The target is a peptidoglycan-binding domain 1 protein from Cyanophyceae, the cyanobacteria, and the sequence used here may represent a single domain of it. The binding site spans helices and loops, and mixes exposed aromatic rings with charged side chains.

Target sequence: MTAFSETFVKLPERSIKLRASGELELGDFGFSVQKLQEHLIRLGFYDGPIDGYLSPETAVSLRQAQAYLRLQVTGCCDAMTWQTLRQIGLKRA

Starting design, a 91-residue minibinder: SRKDEIRRQVEILMNGLNMSEEQRAEVRRKAEEILRRRAGGGDVSILQAILILLPIYAEVYKAIGDDKEKQEKLERAMIANLSVMLEEAAQ

This is the structural model for those sequences.
């Protein structure tokens, strides 16, 4: 507990506010984007690399998935998009 | 292995932040030290991976310094990564 507090010395308040959402948009990167790409492959909308970069290709696939899932077509992986993708993944797993 | 997944996550992060080779080498060195000390010889659970990644994120934060744009990108990536890992741990 205390060791982690010392490790995260300079997190701004904006970061704390965003922590709960975990939203992704064009240009984002990381493990979370890899997981998004895996979901989009499973749904059949993405056939590119699972490289962890939310490229224009990934964003196009995300918009296609959002349309299919009857979500707002934003190209951003918001909380509702995550929730819907995870529910589908659990049912198919 | 999950240890290899941690290494991959760190590489993606450093690439996304466009870190210099010197910065990357320092983060890699620190990350391997943290892995050795916190994980031992066997593989790790998802929760152990989160606990290992937290100090690694701090090392990346130190390496990029006061670059506000990179700080914001790192913070977005950290929040999203941890959110996904916590969801996976809950399954």
């Amino acid at each position: 507990m205390t060791a982690f507090s010392e490790t995260f010395v300079k997190l701004p308040e904006r970061s704390i506010k965003l922590r709960a959402s975990g939203e992704l948009e064009l240009g984002d990167f990381g493990f979370s984007v890899q997981k998004l790409q895996e979901h989009l492959i499973r749904l059949g909308f993405y056939d590119g690399p699972i490289d962890g970069y939310l490229s224009p290709e990934t964003a196009v696939s995300l918009r296609q998935a959002q349309a299919y899932l009857r979500l707002q077509v934003t190209g951003c992986c918001d909380a509702m998009t995550w929730q819907t993708l995870r529910q589908i993944g659990l049912k198919r797993a | 292995s999950r240890k290899d997944e941690i290494r991959r996550q760190v590489e993606i992060l450093m690439n996304g932040l466009n870190m210099s080779e010197e910065q990357r080498a320092e983060v890699r060195r620190k990350a391997e030290e943290i892995l050795r000390r916190r994980a031992g010889g066997g593989d790790v659970s998802i929760l152990q991976a989160i606990l290992i990644l937290l100090p690694i994120y701090a090392e990346v934060y130190k390496a990029i310094g006061d670059d506000k744009e990179k700080q914001e990108k790192l913070e977005r990536a950290m929040i999203a990564n941890l959110s996904v890992m916590l969801e996976e741990a809950a399954q």

Every structure and every effect on binding described here comes from computation, and none from measurement.

In the starting model, binder helix 1 lies against target F29, F31 and Y53. Binder helix 4 runs from target E25 and D28, past F31 and S32, toward R86 and L90, while parts of helices 3 and 4 also meet the target's N-terminal segment. Each trial modifies the best design so far, and its edits are carried forward only if they improve on it.

## Trial 1: E88->Y

Predicted affinity for the target is reduced after E88->Y. The glutamate, on binder helix 4, only grazes target F31 and K35, whereas the tyrosine rests against K35 alone. A rigid ring may fit poorly here, gaining too little to repay the loss of a negative charge near the lysine. The edit is discarded.

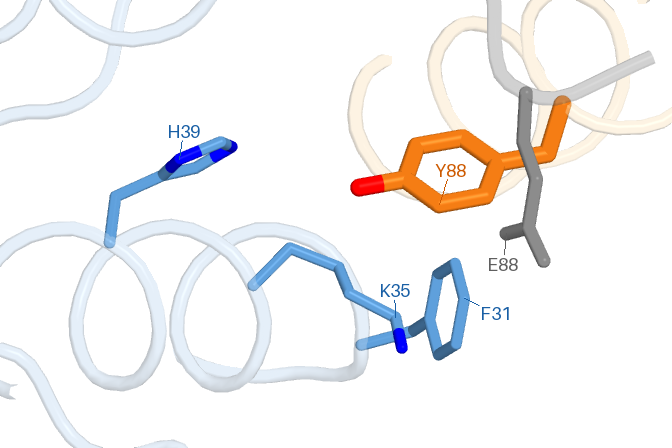
Binder edit E88->Y, with the old side chain in gray, the new one in orange, and target F31, K35 and H39 in blue. Throughout, dashed lines are the polar contacts of just the one model drawn; the text counts only contacts that most of the models share.

## Trial 2: N81->D

N81->D, when placed in the starting design, is predicted to favor binding, and it is carried forward. The asparagine, on binder helix 4, touches target F31 and hydrogen-bonds to the backbone of F31 and S32 and to the S32 side chain. Aspartate preserves these interactions and also meets target G30 as the pose shifts. A charged carboxylate is generally a stronger hydrogen-bond acceptor than an amide, which may suit this cluster of backbone NH groups and a serine hydroxyl.

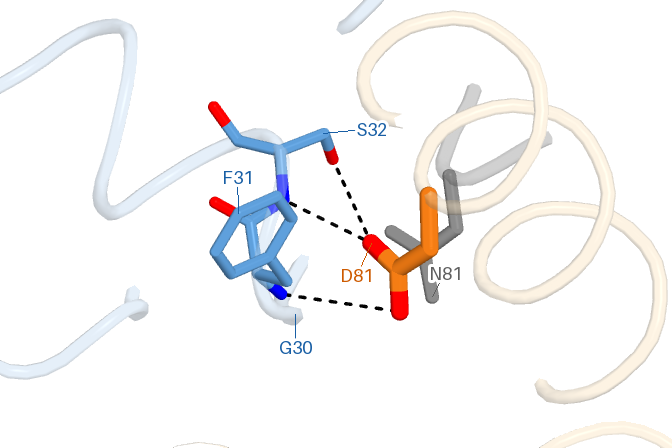
Binder edit N81->D beside target G30, F31 and S32.

## Trial 3: V84->T and E88->K

V84->T and E88->K are evaluated together, and the computed effect on binding is unfavorable. On binder helix 4, V84 nestles among target F31, S32, K35 and W82; the more polar threonine loses W82. The new lysine reaches target F31 but brings a positive charge close to K35, and the binder shifts. Either poorer nonpolar packing or repulsion could be responsible, and neither edit is kept.

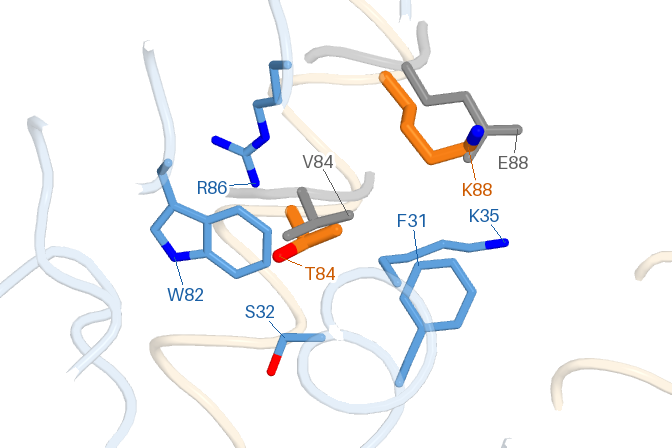
Binder edits V84->T and E88->K with target F31, S32, K35, W82 and R86.

## Trial 4: D81->N and E87->R

Relative to the best design so far, D81->N with E87->R greatly weakens the modelled association. The restored asparagine retains its bonds to the target backbone but, in this altered pose, lacks the one to the S32 side chain. Further along binder helix 4, arginine replaces glutamate against target R86, setting like charges side by side. Binder E88 gains contact with target F31. Undoing the earlier gain and adding repulsion may both contribute, and the pair is rejected.

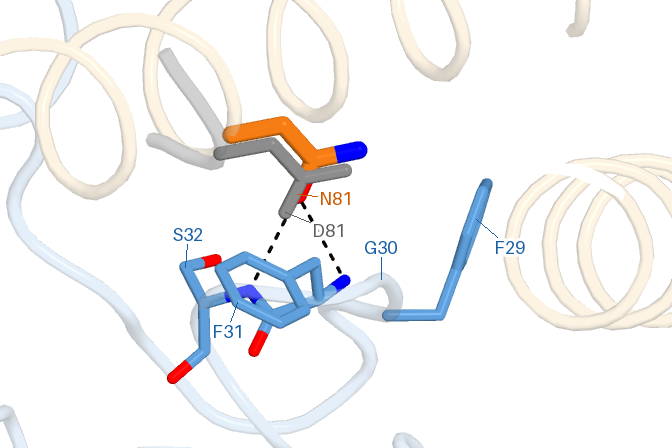
Binder edit D81->N near target F29, G30, F31 and S32.

## Trial 5: Q9->Y and M85->L

Q9->Y with M85->L is predicted to be a large setback. Binder positions 9, on helix 1, and 85, on helix 4, touch target F31 both before and after the change, so the contacts do not explain the loss. A bulkier ring or a branched leucine might fit less well around the phenylalanine, but this trial cannot separate them. Both edits are dropped.

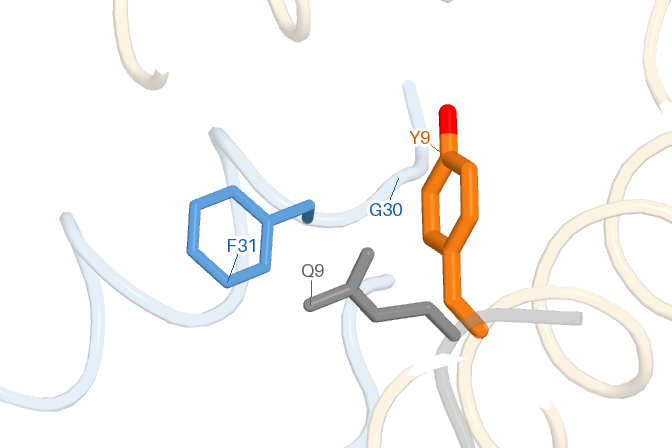
Binder edit Q9->Y with target G30 and F31.

## Trial 6: A58->K

Computed affinity is essentially unchanged after A58->K. Neither alanine nor lysine at this position on binder helix 3 makes a lasting contact with the target. Although the pose moves, the added charge presumably lies too far from the interface to matter, and alanine stays.

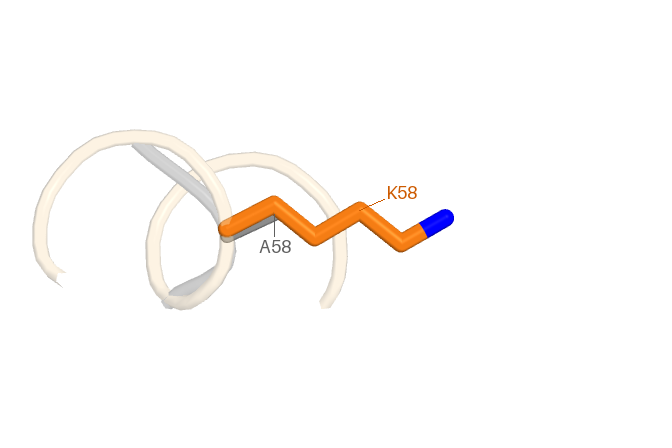
Binder edit A58->K, with the old binder laid onto the new pose and no target residue near enough to draw.

## Trial 7: Y61->Q

In the model, Y61->Q seems inconsequential for binding. This position also lies on binder helix 3, and neither the aromatic ring nor the smaller amide engages the target steadily, which is consistent with the neutral result. The edit is not adopted from this trial.

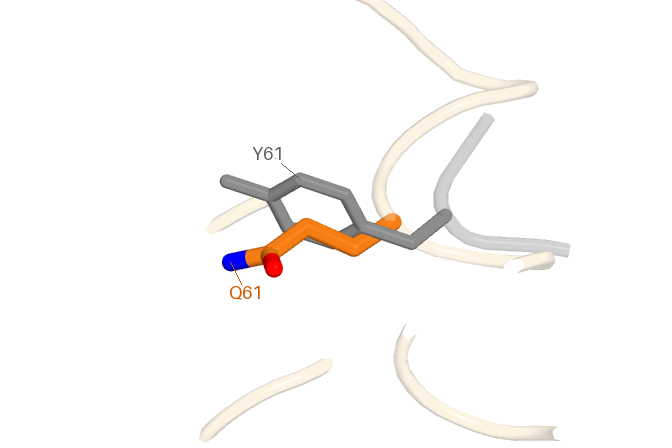
Binder edit Y61->Q, with no target residue close enough to be shown.

## Trial 8: Y61->Q and E87->W

When Y61->Q and E87->W are assessed together, the prediction for binding is favorable, and both are carried forward. Binder position 61 remains out of steady contact. On helix 4, E87 touches only target R86, whereas tryptophan extends across R86 and L90. Its broad ring is well suited to lying against an arginine and covering a leucine. Because Y61->Q alone is neutral in the same design, the gain most likely comes from E87->W.

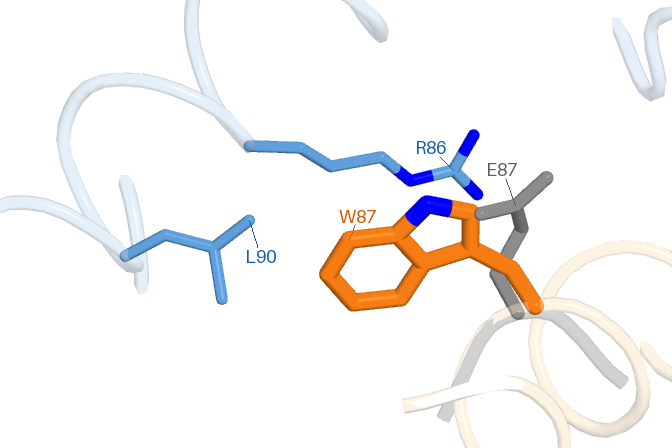
Binder edit E87->W beside target R86 and L90.

## Trial 9: I12->A

Compared with the best design so far, I12->A sharply weakens the predicted association. From binder helix 1, I12 fits among target F29, G30, Q34 and G52 and forms a backbone hydrogen bond to Y53. Alanine retains only G30, and the binder changes position. A lone methyl group probably leaves too much of this space unfilled, so isoleucine stays.

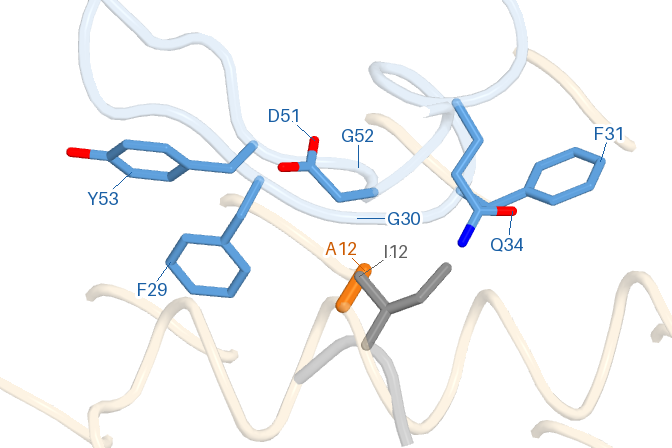
Binder edit I12->A among target F29, G30, F31, Q34, D51, G52 and Y53.

## Trial 10: L13->Q

L13->Q is expected to be a major setback for binding. Both side chains, on binder helix 1, lie against target F29, although the pose shifts with glutamine. With the partner unchanged, the likely cause is chemical: leucine gives the aromatic ring a nonpolar surface, while an amide is costly to bury without hydrogen-bond partners. Leucine is retained.

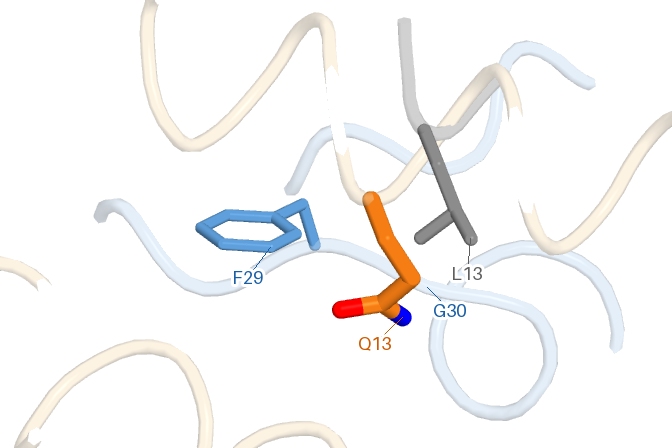
Binder edit L13->Q next to target F29 and G30.

## Trial 11: A80->N

Predicted affinity after A80->N is about the same. The alanine on binder helix 4 sits against target G22; asparagine instead touches L24 and hydrogen-bonds to the backbone of E23. The new bond may only repay the cost of taking the amide out of water. The edit is not kept.

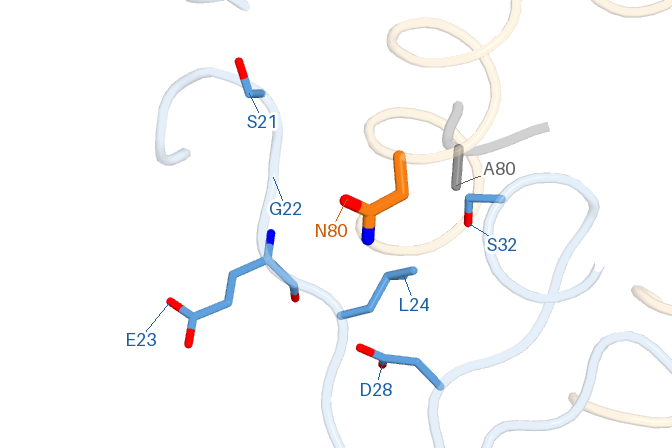
Binder edit A80->N with target S21, G22, E23, L24, D28 and S32.

## Trial 12: I12->V

Placed in the best design so far, I12->V appears to have little consequence for predicted binding. On binder helix 1, valine holds on to target G30 and G52 but gives up F29, Q34 and the backbone hydrogen bond to Y53. Alanine loses these too, so their loss alone is unlikely to explain its large penalty. A branched nonpolar side chain that spans G30 and G52 may be sufficient. With no gain from valine, I12 remains.

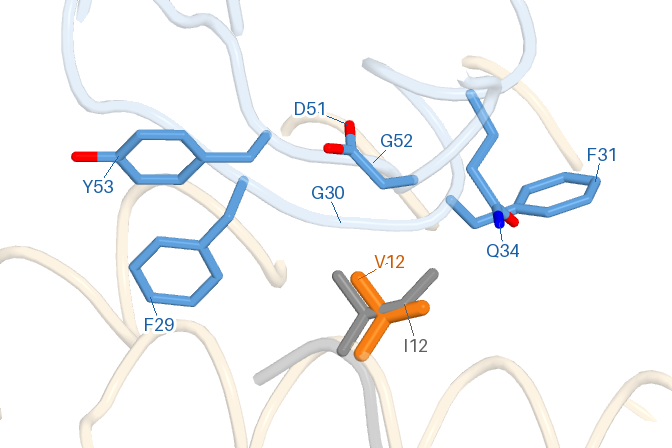
Binder edit I12->V among target F29, G30, F31, Q34, D51, G52 and Y53.

## Trial 13: A77->S

The computed verdict on A77->S is neutral for binding. Like alanine, serine on binder helix 4 contacts target F29, and it adds a hydrogen bond to that residue's backbone. The hydroxyl seems small enough to fit, but as at binder position 80, an extra bond may merely replace one made with water. Alanine is kept.

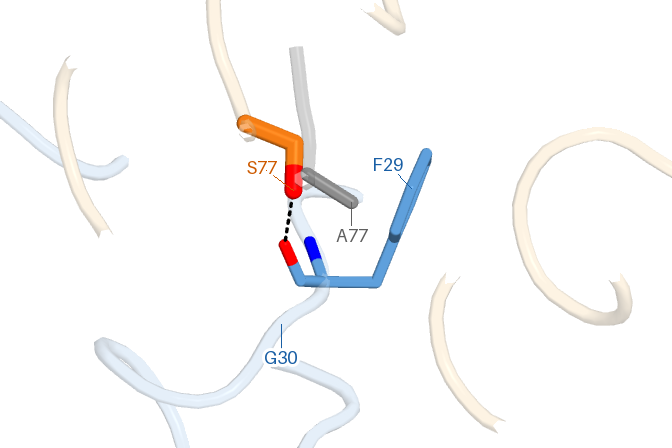
Binder edit A77->S beside target F29 and G30.

## Trial 14: Q9->Y

Relative to the best design so far, Q9->Y alone weakens the predicted association and is rejected. Glutamine and tyrosine on binder helix 1 both meet target F31, so the contacts offer no clear cause, though crowding by the ring is possible. The loss is smaller than in trial 5, which suggests that M85->L carries its own cost, but the two trials begin from different designs.

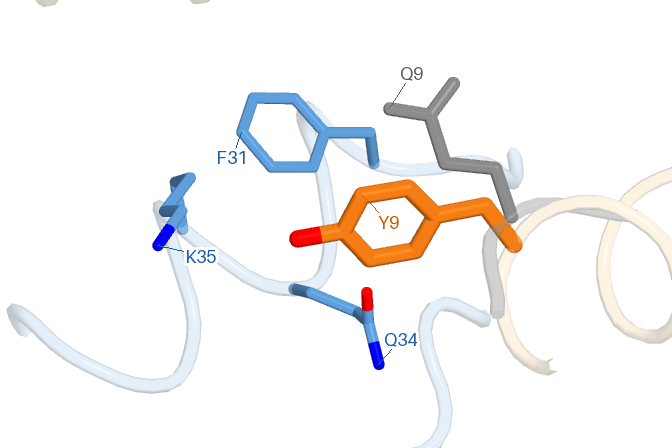
Binder edit Q9->Y with target F31, Q34 and K35.

## Trial 15: E88->M

E88->M is predicted to be an improvement, and it is carried forward. In the design being edited, E88 on binder helix 4 forms a salt bridge with target K35. Methionine exchanges this for close contact with both F31 and K35. An exposed salt bridge is often worth little, whereas a flexible nonpolar chain can mould itself to the ring and to the lysine's hydrocarbon stem. The stiffer tyrosine of trial 1 meets only K35, and the lysine of trial 3 reaches F31 while carrying a repulsive charge.

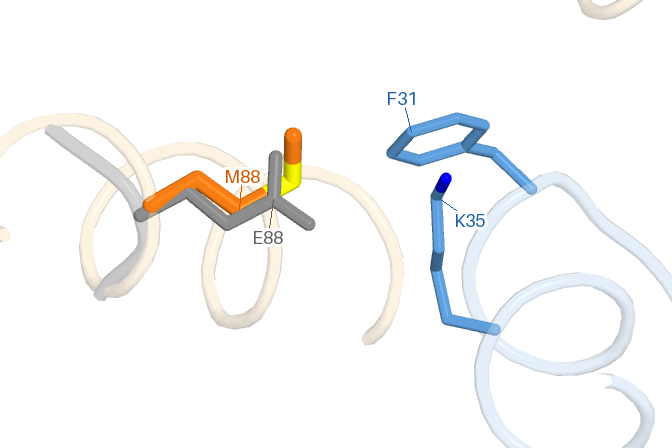
Binder edit E88->M next to target F31 and K35.

## Trial 16: R76->E

Modelled affinity is greatly reduced after R76->E. On binder helix 4, R76 lies against target R19 and E25 and, despite the like charge of R19, forms salt bridges with E25 and D28. Glutamate makes no stable contact, probably because these acids repel it. As the pose shifts, binder E5 gains target F31, but I12 loses contact with target Y53, and both I12 and N15 lose their hydrogen bonds to it. The edit is discarded.

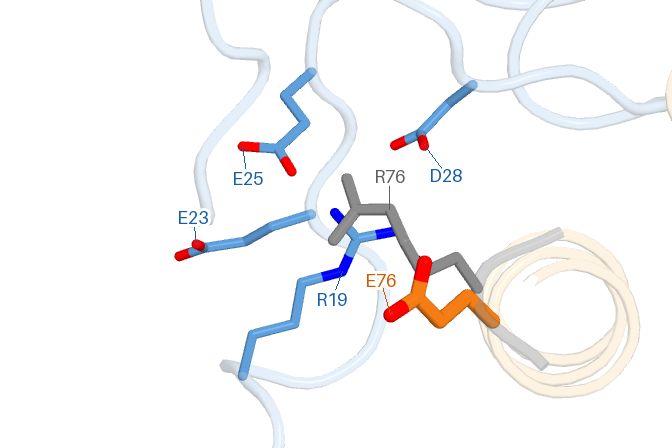
Binder edit R76->E with target R19, E23, E25 and D28.

## Trial 17: R76->H

R76->H, placed in the same design, seems strongly unfavorable to predicted binding. Histidine is shorter than arginine and mostly uncharged, and it keeps neither the salt bridges nor any other steady contact. In the shifted pose, binder I12 parts from target G52 and Y53, while binder E5 and I12 pick up target F31 and binder Q61 meets target L11. Avoiding a negative charge thus appears insufficient; the acidic loop probably calls for reach and positive charge. R76 stays.

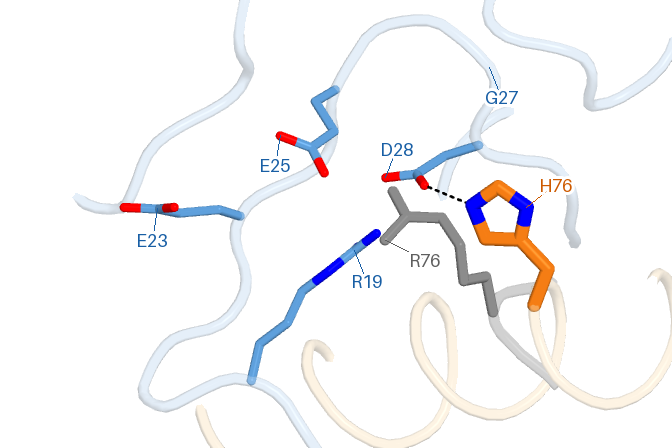
Binder edit R76->H with target R19, E23, E25, G27 and D28.

## Trial 18: I12->A

I12->A is evaluated again, now alongside binder M88, and the prediction is strongly unfavorable. Here isoleucine touches target F29, G30, Q34, G52 and Y53, while alanine reaches only G30. The hydrogen bonds to Y53 from binder positions 12 and 15 also disappear. The improvement on helix 4 apparently cannot compensate for a gap on helix 1, and the edit is rejected.

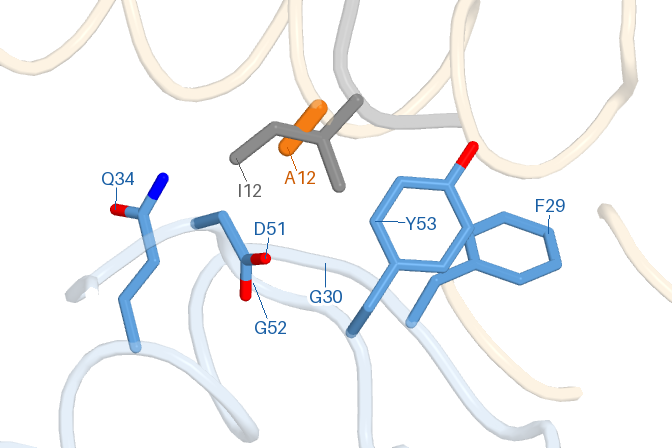
Binder edit I12->A among target F29, G30, Q34, D51, G52 and Y53.

## Trial 19: D81->S

Against the best design so far, D81->S weakens the computed association. Serine on binder helix 4 still bonds to the backbone of target F31, but loses the bonds to S32 and the close fit against G30 and F31. Elsewhere, binder E5 gains target F31, binder R8 bonds to the backbone of target I50, and binder I12 no longer rests against target Y53. A short, neutral hydroxyl probably cannot bridge the donors that a carboxylate serves, and D81 is retained.

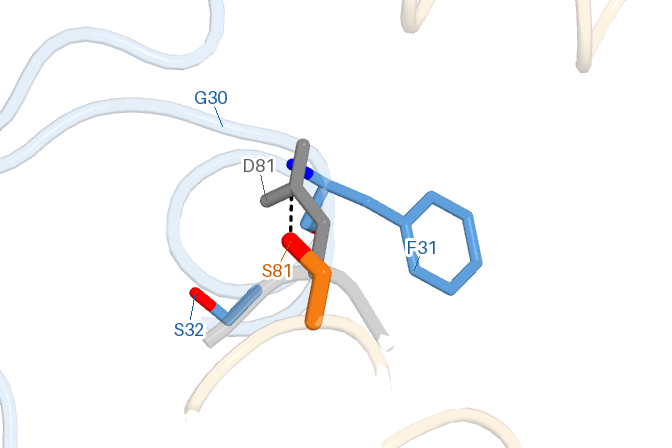
Binder edit D81->S beside target G30, F31 and S32.

## The final design and the target's preferences

The best design overall is that of trial 15, which carries Y61->Q, N81->D, E87->W and E88->M. It is predicted to bind far better than the starting design, and its interface is modelled with confidence.

Final sequence: SRKDEIRRQVEILMNGLNMSEEQRAEVRRKAEEILRRRAGGGDVSILQAILILLPIYAEVQKAIGDDKEKQEKLERAMIADLSVMLWMAAQ

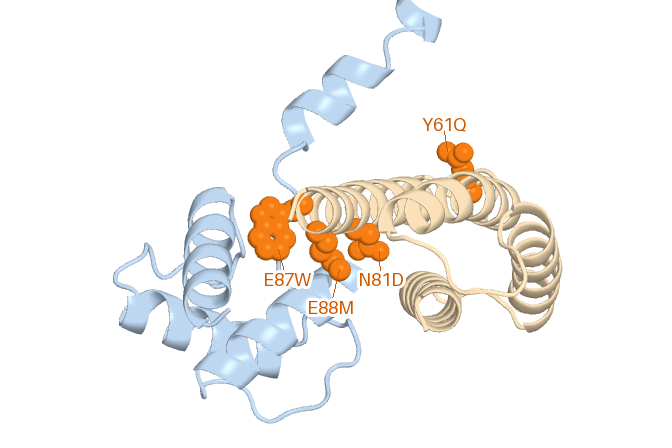
The whole final complex, with the target in pale blue, the binder in pale orange and the side chains that differ from the start as orange spheres.

The predictions favor a binder that covers target F29 and F31 with closely fitting, mostly nonpolar side chains from helices 1 and 4. On helix 1, this means isoleucine or valine at position 12 and leucine at 13. On helix 4, it means a flexible methionine at 88, against target F31 and K35, with a broad tryptophan at 87 extending the interface over target R86 and L90. Binder V84 and M85 are reasonable to preserve, although each is changed only together with another edit.

The favored polar anchors are binder R76, whose long, positive side chain pairs with target E25 and D28, and binder D81, whose carboxylate accepts hydrogen bonds at target F31 and S32. Extra hydrogen bonds from binder positions 77 and 80 bring no predicted gain, nor do the edits at 58 and 61, away from the interface. Within the binder, the predictions argue against alanine at 12, a polar amide at 13, tyrosine at 9 or 88, and removal of the charge at 76 or 81. Less certainly, since the evidence comes from paired edits, they also discourage placing positive charge beside target K35 or R86.